# Side-chain substitutions in a minibinder against a lipocalin-like protein

Target, a lipocalin-like protein from Mucilaginibacter: MVANEKTADRVIGKWRMYETVDFQNNDDSAAVKCNVCPEVEFSKNYTGFIKSADAGLFYFKWKIDNDALVIHQNKNGQTNDIMNDGNYKLTLFDNIPIKEMSLTDTVRNIKYILSK

Starting binder, 78 residues: MTELERELKELLKEIAGKSDFEITLIPLGEKVFKLEIEGLNQSIKKAFDFWREVMEKVKARYPEARFAQADIYLFFSQ

This is the structural model for those sequences.
């Protein structure tokens, strides 16, 4: 990645988190899918939110640091277990009609797969 | 149905019966099975917690069991 602002432009928008993968390695993984999936929005002012059917609405701040997406959630003594604070390896697949990105947390071994 | 398939179905029925999830066991080969897990109005976190419980209890009965991938489907009613 050469320019963080160009990468940020590709991340901005509303995304549907249609799959979440818990992985240890290739041998021990589970994928969660949904009919009513979380909505994730990344805004131009480097804020965003997660809206889920079971947990409601959570706000976050974000930035691009080279090839990583950095998430910083607002907390008040409660936690949202979706997209917790940290650095995510960002992969974009946006040369197809349905654009996708994946956010991989190698510390917690979670990958989120989002589509527009 | 083999004895292994019957024993595994009984174990999984016990695990799912104490949970908010359903498990369907699909035989794919002699000692190879697919698990399809479904949850109604459940969170992603609860789905992964349940999967870890399933793995733990199956490995306790069958220590040489290997897990390649599980699919968990979360459905939400309006």
């Amino acid at each position: 990645m050469v320019a963080n602002e160009k990468t940020a432009d590709r991340v901005i928008g509303k995304w549907r988190m249609y799959e979440t993968v818990d992985f240890q390695n290739n041998d021990d993984s589970a994928a969660v899918k949904c009919n009513v999936c979380p909505e994730v929005e990344f805004s131009k002012n480097y804020t965003g939110f997660i809206k889920s059917a079971d947990a409601g609405l959570f706000y976050f701040k974000w930035k691009i640091d080279n090839d990583a997406l950095v998430i910083h959630q607002n907390k008040n003594g409660q936690t949202n277990d979706i997209m917790n604070d940290g650095n995510y390896k960002l992969t974009l697949f946006d040369n197809i009609p349905i654009k996708e990105m994946s956010l991989t947390d190698t510390v917690r071994n979670i990958k989120y797969i989002l589509s527009k | 149905m083999t004895e292994l398939e019957r024993e595994l179905k009984e174990l999984l029925k016990e695990i799912a019966g104490k949970s908010d999830f359903e498990i369907t066991l699909i035989p794919l080969g002699e000692k190879v099975f697919k698990l399809e897990i479904e949850g109604l109005n459940q969170s992603i976190k609860k789905a992964f917690d349940f999967w870890r419980e399933v793995m733990e209890k199956v490995k306790a009965r069958y220590p040489e069991a290997r897990f390649a991938q599980a699919d968990i489907y979360l459905f939400f009613s309006q």

The site centred on the target's strand residues T20–D22 and D28–C34 and the adjoining loops. In the starting design, A70, I72 and L74 in the binder's third strand paired backbone to backbone with the target's S29–N35 stretch. The binder's second helix rested I44, F48 and W51 on a patch that included target T20, A30 and V32. All structures and binding outcomes were computed, not measured in the lab.

## 1. A68G

Introduced into this binder, A68G was predicted to be neutral for binding and was not kept. This loop residue hydrogen-bonded to target S29 through its backbone, which glycine did as well as alanine.

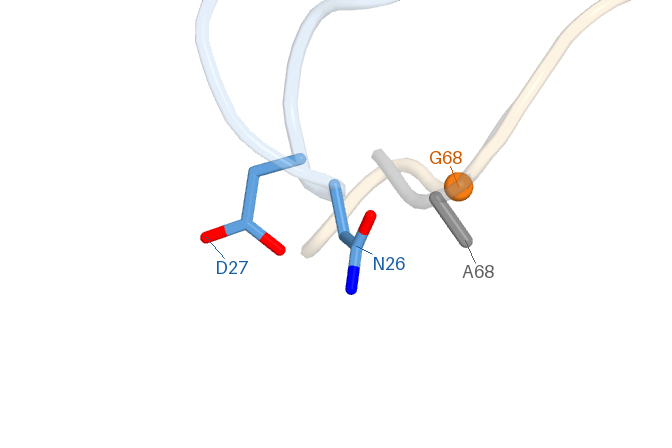
A68G near target N26 and D27, with the old side chain gray, the new one orange and target residues blue. Each close-up shows one of several predicted models, with close polar atoms joined by dashes; the description keeps to bonds found in a majority of the models.

## 2. A68S

A68S was classed as neutral for predicted affinity, so the starting design remained the best so far. Serine preserved the backbone bond to target S29, and its hydroxyl found no new partner.

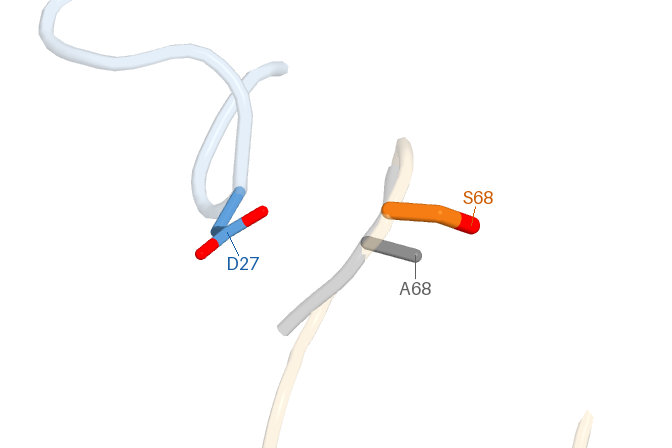
A68S near target D27.

## 3. I72M

Predicted affinity after I72M was essentially unchanged, and isoleucine stayed. Methionine, also hydrophobic, maintained the strand's backbone bonds to target A31 and K33 and its packing against target V32.

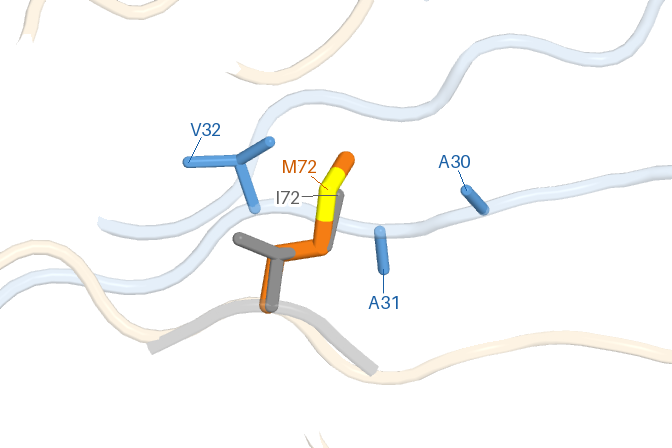
I72M near target A30, A31 and V32.

## 4. W51L

The W51L variant's affinity was estimated to be lower than that of the best design so far, and it was dropped. On the second helix, W51 had lain against target A30. The variant could not be placed reliably, so its contacts were unknown, but leucine may have been too small to replace the broad indole ring.

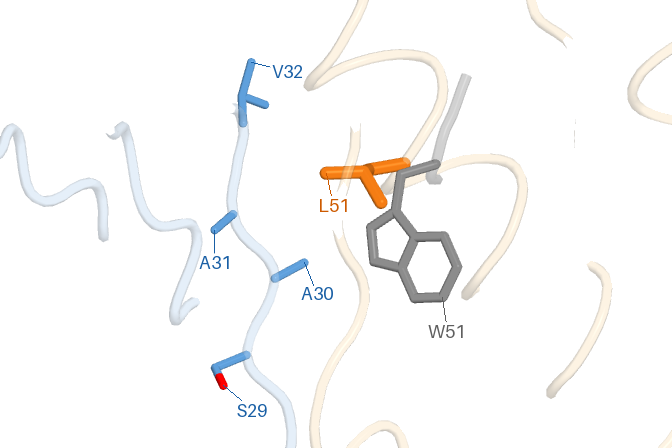
W51L near target S29, A30, A31 and V32.

## 5. I44N, K45L, W51F and A70K

Together, I44N, K45L, W51F and A70K were a large predicted setback for binding and were discarded. The original residues had touched target T20, V32 and I82 (I44), D81 (K45), A30 (W51), and S29 and A31 (A70). Polar asparagine seemed ill suited to a largely hydrophobic patch, but no dependable binding arrangement emerged and no substitution could be singled out.

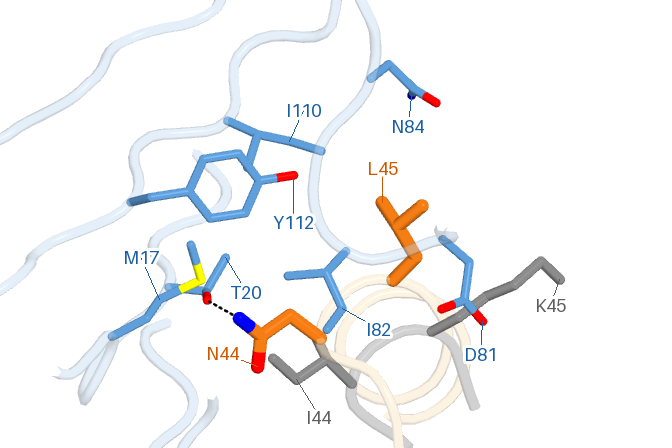
I44N and K45L near target T20, D81 and I82.

## 6. F76M

F76M was predicted to be strongly affinity-enhancing and became the best design so far. Like phenylalanine, methionine at this loop position made a backbone hydrogen bond to target N35 and packed against target V36 and A53. The gains lay elsewhere: binder S43 reached target D54, and W51 reached target D22 and D28. Removing the bulky phenyl ring may have let the binder settle more closely.

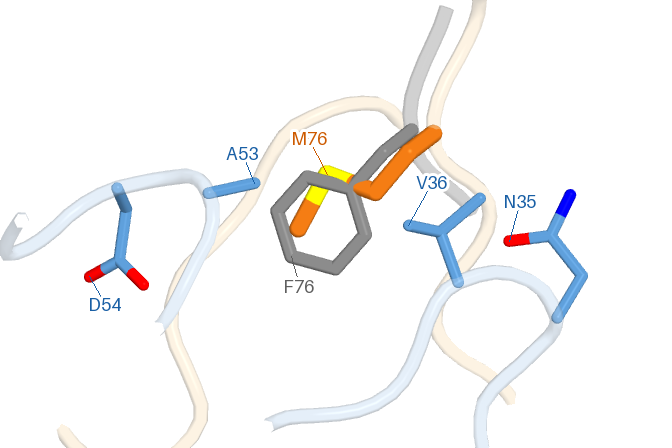
F76M near target N35, V36, A53 and D54.

## 7. A68G

Predicted affinity after A68G, now on the F76M background, was greatly reduced, and alanine was retained. A68 had only grazed target S29, whereas glycine bonded to the backbone of target D27. The S43 and W51 contacts gained in trial 6 disappeared. A more flexible loop may have disturbed that closer fit, which the starting design had lacked.

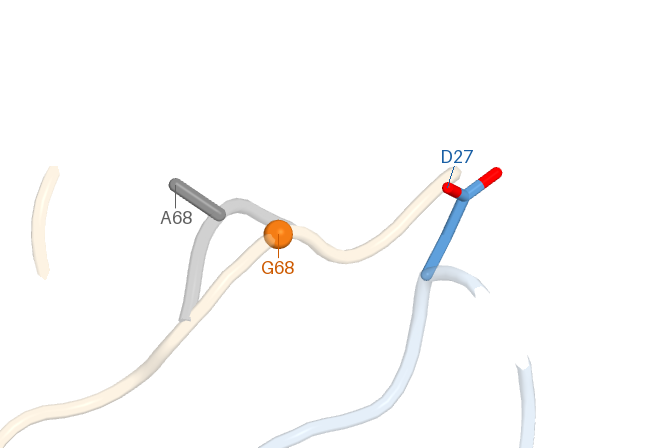
A68G near target D27.

## 8. D71K

The D71K variant's affinity was estimated to be far below that of the best design so far, and it was rejected. The strand residue D71 had formed a salt bridge with target K33, and lysine put a positive charge beside it instead. Repulsion was the likely cause, and W51 also lost contact with target D22, D28 and S29.

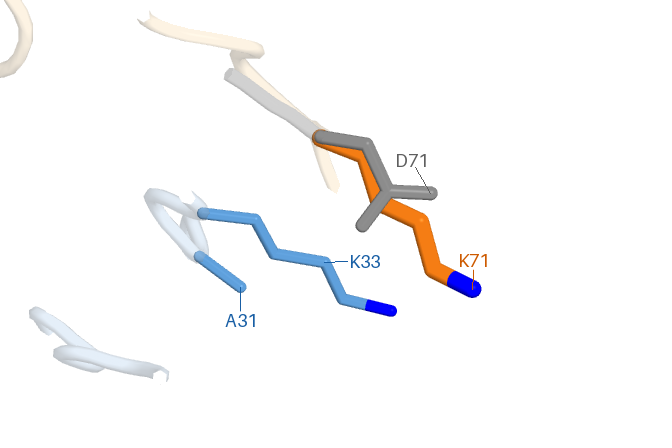
D71K near target A31 and K33.

## 9. Q69K

Q69K was a large predicted setback for binding and was not kept. In the loop before the third strand, Q69 had hydrogen-bonded to target S29 and packed against target S29 and A30, whereas lysine only brushed S29. M76 gained contact with target D54, but S43 lost it, and both W51 and the K59 salt bridge parted from target D28. The glutamine probably helped anchor this end of the interface.

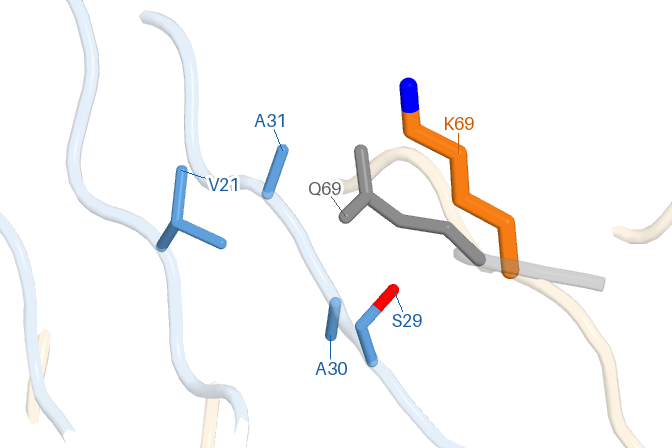
Q69K near target S29, A30 and A31.

## 10. V32T, R52S, M76H and S77N

The combination of V32T, R52S, M76H and S77N was predicted to be affinity-enhancing and became the best design so far. On the helix, R52S exchanged a salt bridge with target D22 for a hydrogen bond to target Q24. H76 preserved methionine's contacts with target N35, V36 and A53. Binder loop positions 32 and 77 had no lasting target contact before or after, and S43 left target D54. These shifts did not clearly explain the gain, which could be credited only to the set.

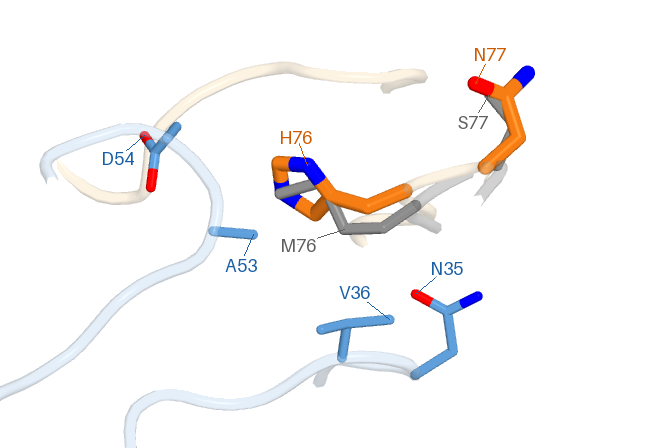
M76H and S77N near target N35, V36, A53 and D54.

## 11. I44L, F48Y, Q69P and D71N

Predicted affinity after I44L, F48Y, Q69P and D71N was reduced, and none was kept. L44 packed against target T20, V32 and I82, where isoleucine had by now made only glancing contacts. Y48 hydrogen-bonded to the backbone of target T20 and D22 but lost phenylalanine's packing on target V21 and A30. P69 gave up the bond to target S29, and uncharged N71 the salt bridge with target K33. The losses apparently outweighed the gains.

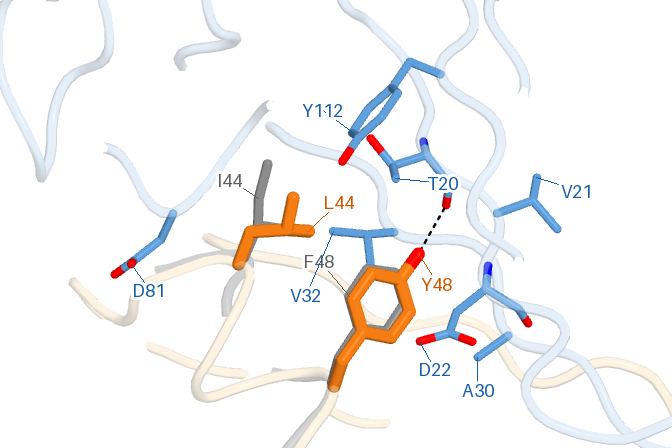
F48Y and I44L near target T20, V21, D22, A30 and V32.

## 12. Q42W, K45R, A68S and I72V

The variant with Q42W, K45R, A68S and I72V was estimated to have lower affinity than the best design so far and was set aside. R45 added a salt bridge to the existing packing on target D81. W42 and S68, like their predecessors, scarcely reached target D54 and S29, respectively. The shorter V72 kept its strand pairing but lost contact with target A30, a possible though unisolated cause.

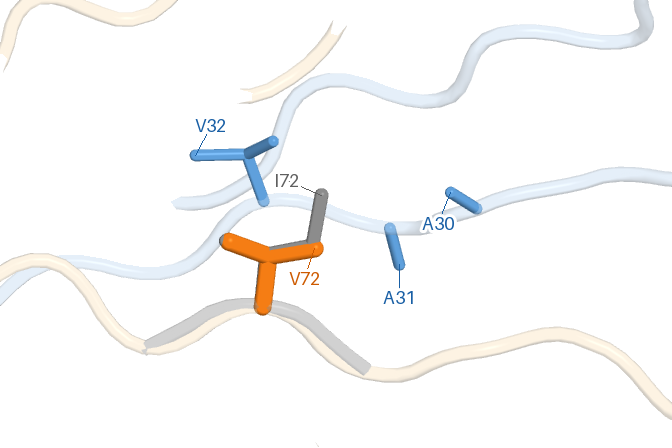
I72V near target A30, A31 and V32.

## 13. A70L

Introduced into this binder, A70L was a predicted setback for binding, and alanine stayed. Both residues paired with the backbone of target S29 and A31 and packed against target A30, so the contacts did not explain the result. Leucine may have crowded this strand position.

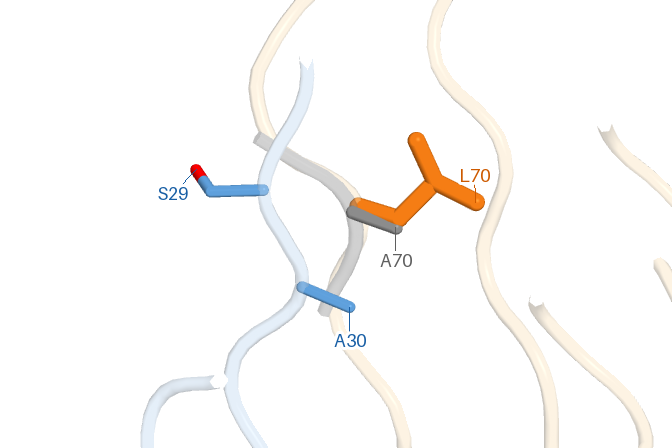
A70L near target S29 and A30.

## 14. L74I

L74I was classed as neutral for predicted affinity and was not adopted. Isoleucine lost leucine's packing against target V32 but retained the backbone bonds to target K33 and N35, suggesting that strand pairing mattered more here.

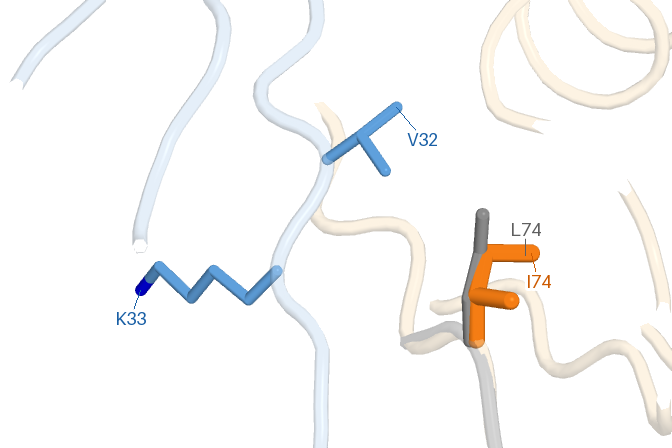
L74I near target V32 and K33.

## 15. I44V, W51F, S52D and Q69K

Predicted affinity after I44V, W51F, S52D and Q69K was reduced, and the set was dropped. V44 packed against target V32, which isoleucine had only grazed. The smaller F51 ring covered target D28–A30 but no longer reached target D22 or Q24. D52 replaced the bond to target Q24 with a negative charge near target D22. K69 packed along target S29–A31 without hydrogen-bonding to S29, and F48 lost target V21. Several of these changes could have contributed.

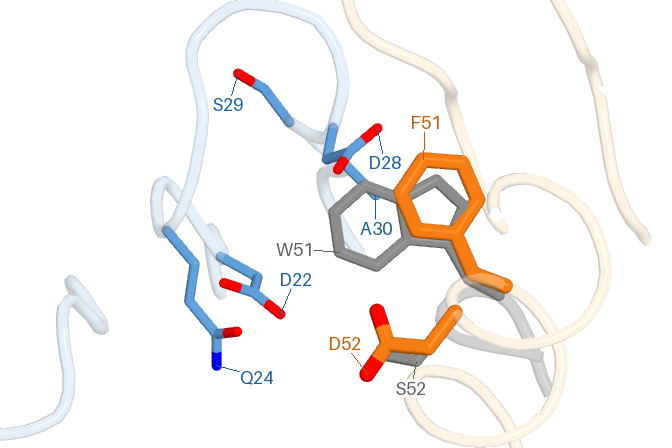
W51F and S52D near target D22, Q24, D28, S29 and A30.

## 16. Q69H

The Q69H variant's affinity was estimated to be close to that of the best design so far, and glutamine stayed. Histidine kept the hydrogen bond to target S29 and extended the packing to target A31. Lysine and proline had both lacked that bond, supporting the inference that it mattered.

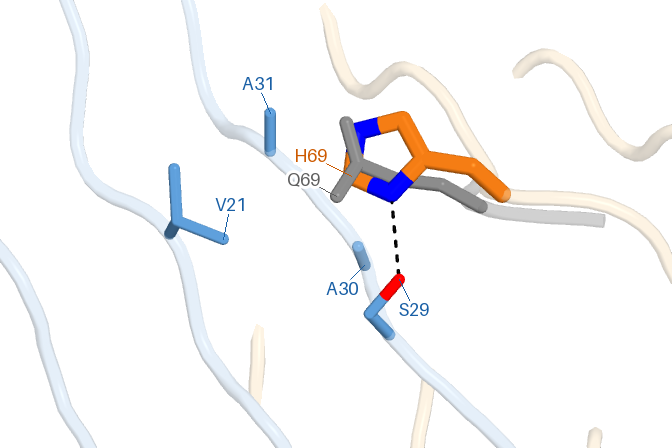
Q69H near target S29, A30 and A31.

## 17. F48H, K59I, D71G and L74T

Together, F48H, K59I, D71G and L74T were a large predicted setback for binding and were rejected. H48 gained a hydrogen bond to target T20 but lost target A30. T74 kept its strand pairing and added a bond to the backbone of target K33, but left target V32. I59 on the helix and G71 on the strand removed the salt bridges with target D28 and K33, respectively. The new hydrogen bonds apparently could not offset the lost packing and charge pairs.

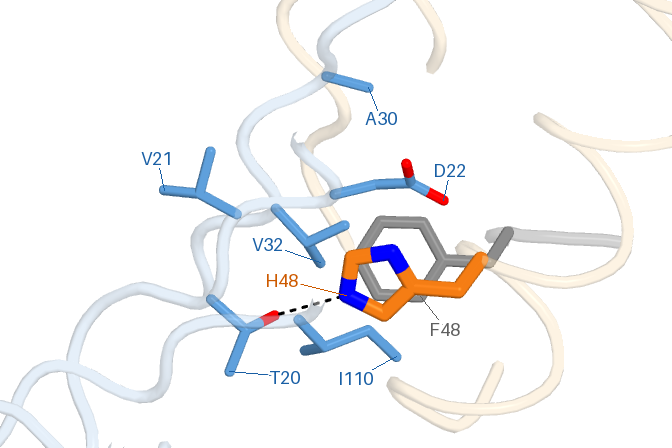
F48H near target T20, V21, D22, A30 and V32.

## 18. E53R

E53R was predicted to be affinity-neutral and was not kept. Neither side chain at this helix position held a contact with the target, which probably explained why reversing the charge mattered little.

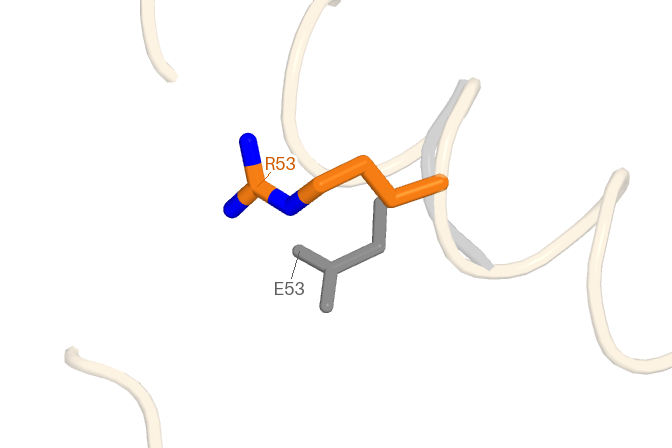
E53R, with no target residue close enough to be drawn.

## Final design and target preferences

The best design overall came from trial 10 and differed from the start by V32T, R52S, F76H (by way of methionine) and S77N. Its interface was modelled with confidence, and its predicted binding was far better than that of the starting design.

Final binder: MTELERELKELLKEIAGKSDFEITLIPLGEKTFKLEIEGLNQSIKKAFDFWSEVMEKVKARYPEARFAQADIYLFHNQ

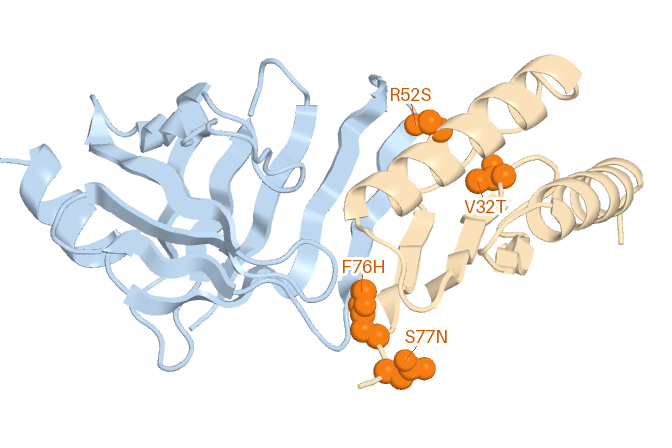
The final complex, with the target pale blue, the binder pale orange and side chains that differ from the start as orange spheres.

The predictions favored a binder strand paired with target S29–N35, with small alanine at 70, isoleucine or methionine at 72, and leucine or isoleucine at 74. Position 71 was best acidic, facing target K33. Position 69 suited glutamine or histidine, which hydrogen-bonded to target S29. At 76, beside target V36 and A53, methionine was preferred to phenylalanine, and histidine served in the best combination.

On the helix, the predictions favored F48 over target T20–D22, A30 and V32, and the large W51 ring across target D22, Q24 and D28–A30. K45 against target D81, S52 bonded to target Q24 and K59 paired with target D28 accompanied them, although none was tested alone.

The substitutions to avoid, by prediction, were lysine at 69 or 71, leucine at 51 or 70, and glycine at 68 once F76 had been replaced. More polar rings at 48 and an acid at 52, near target D22, appeared only in unfavorable combinations and remained suspect.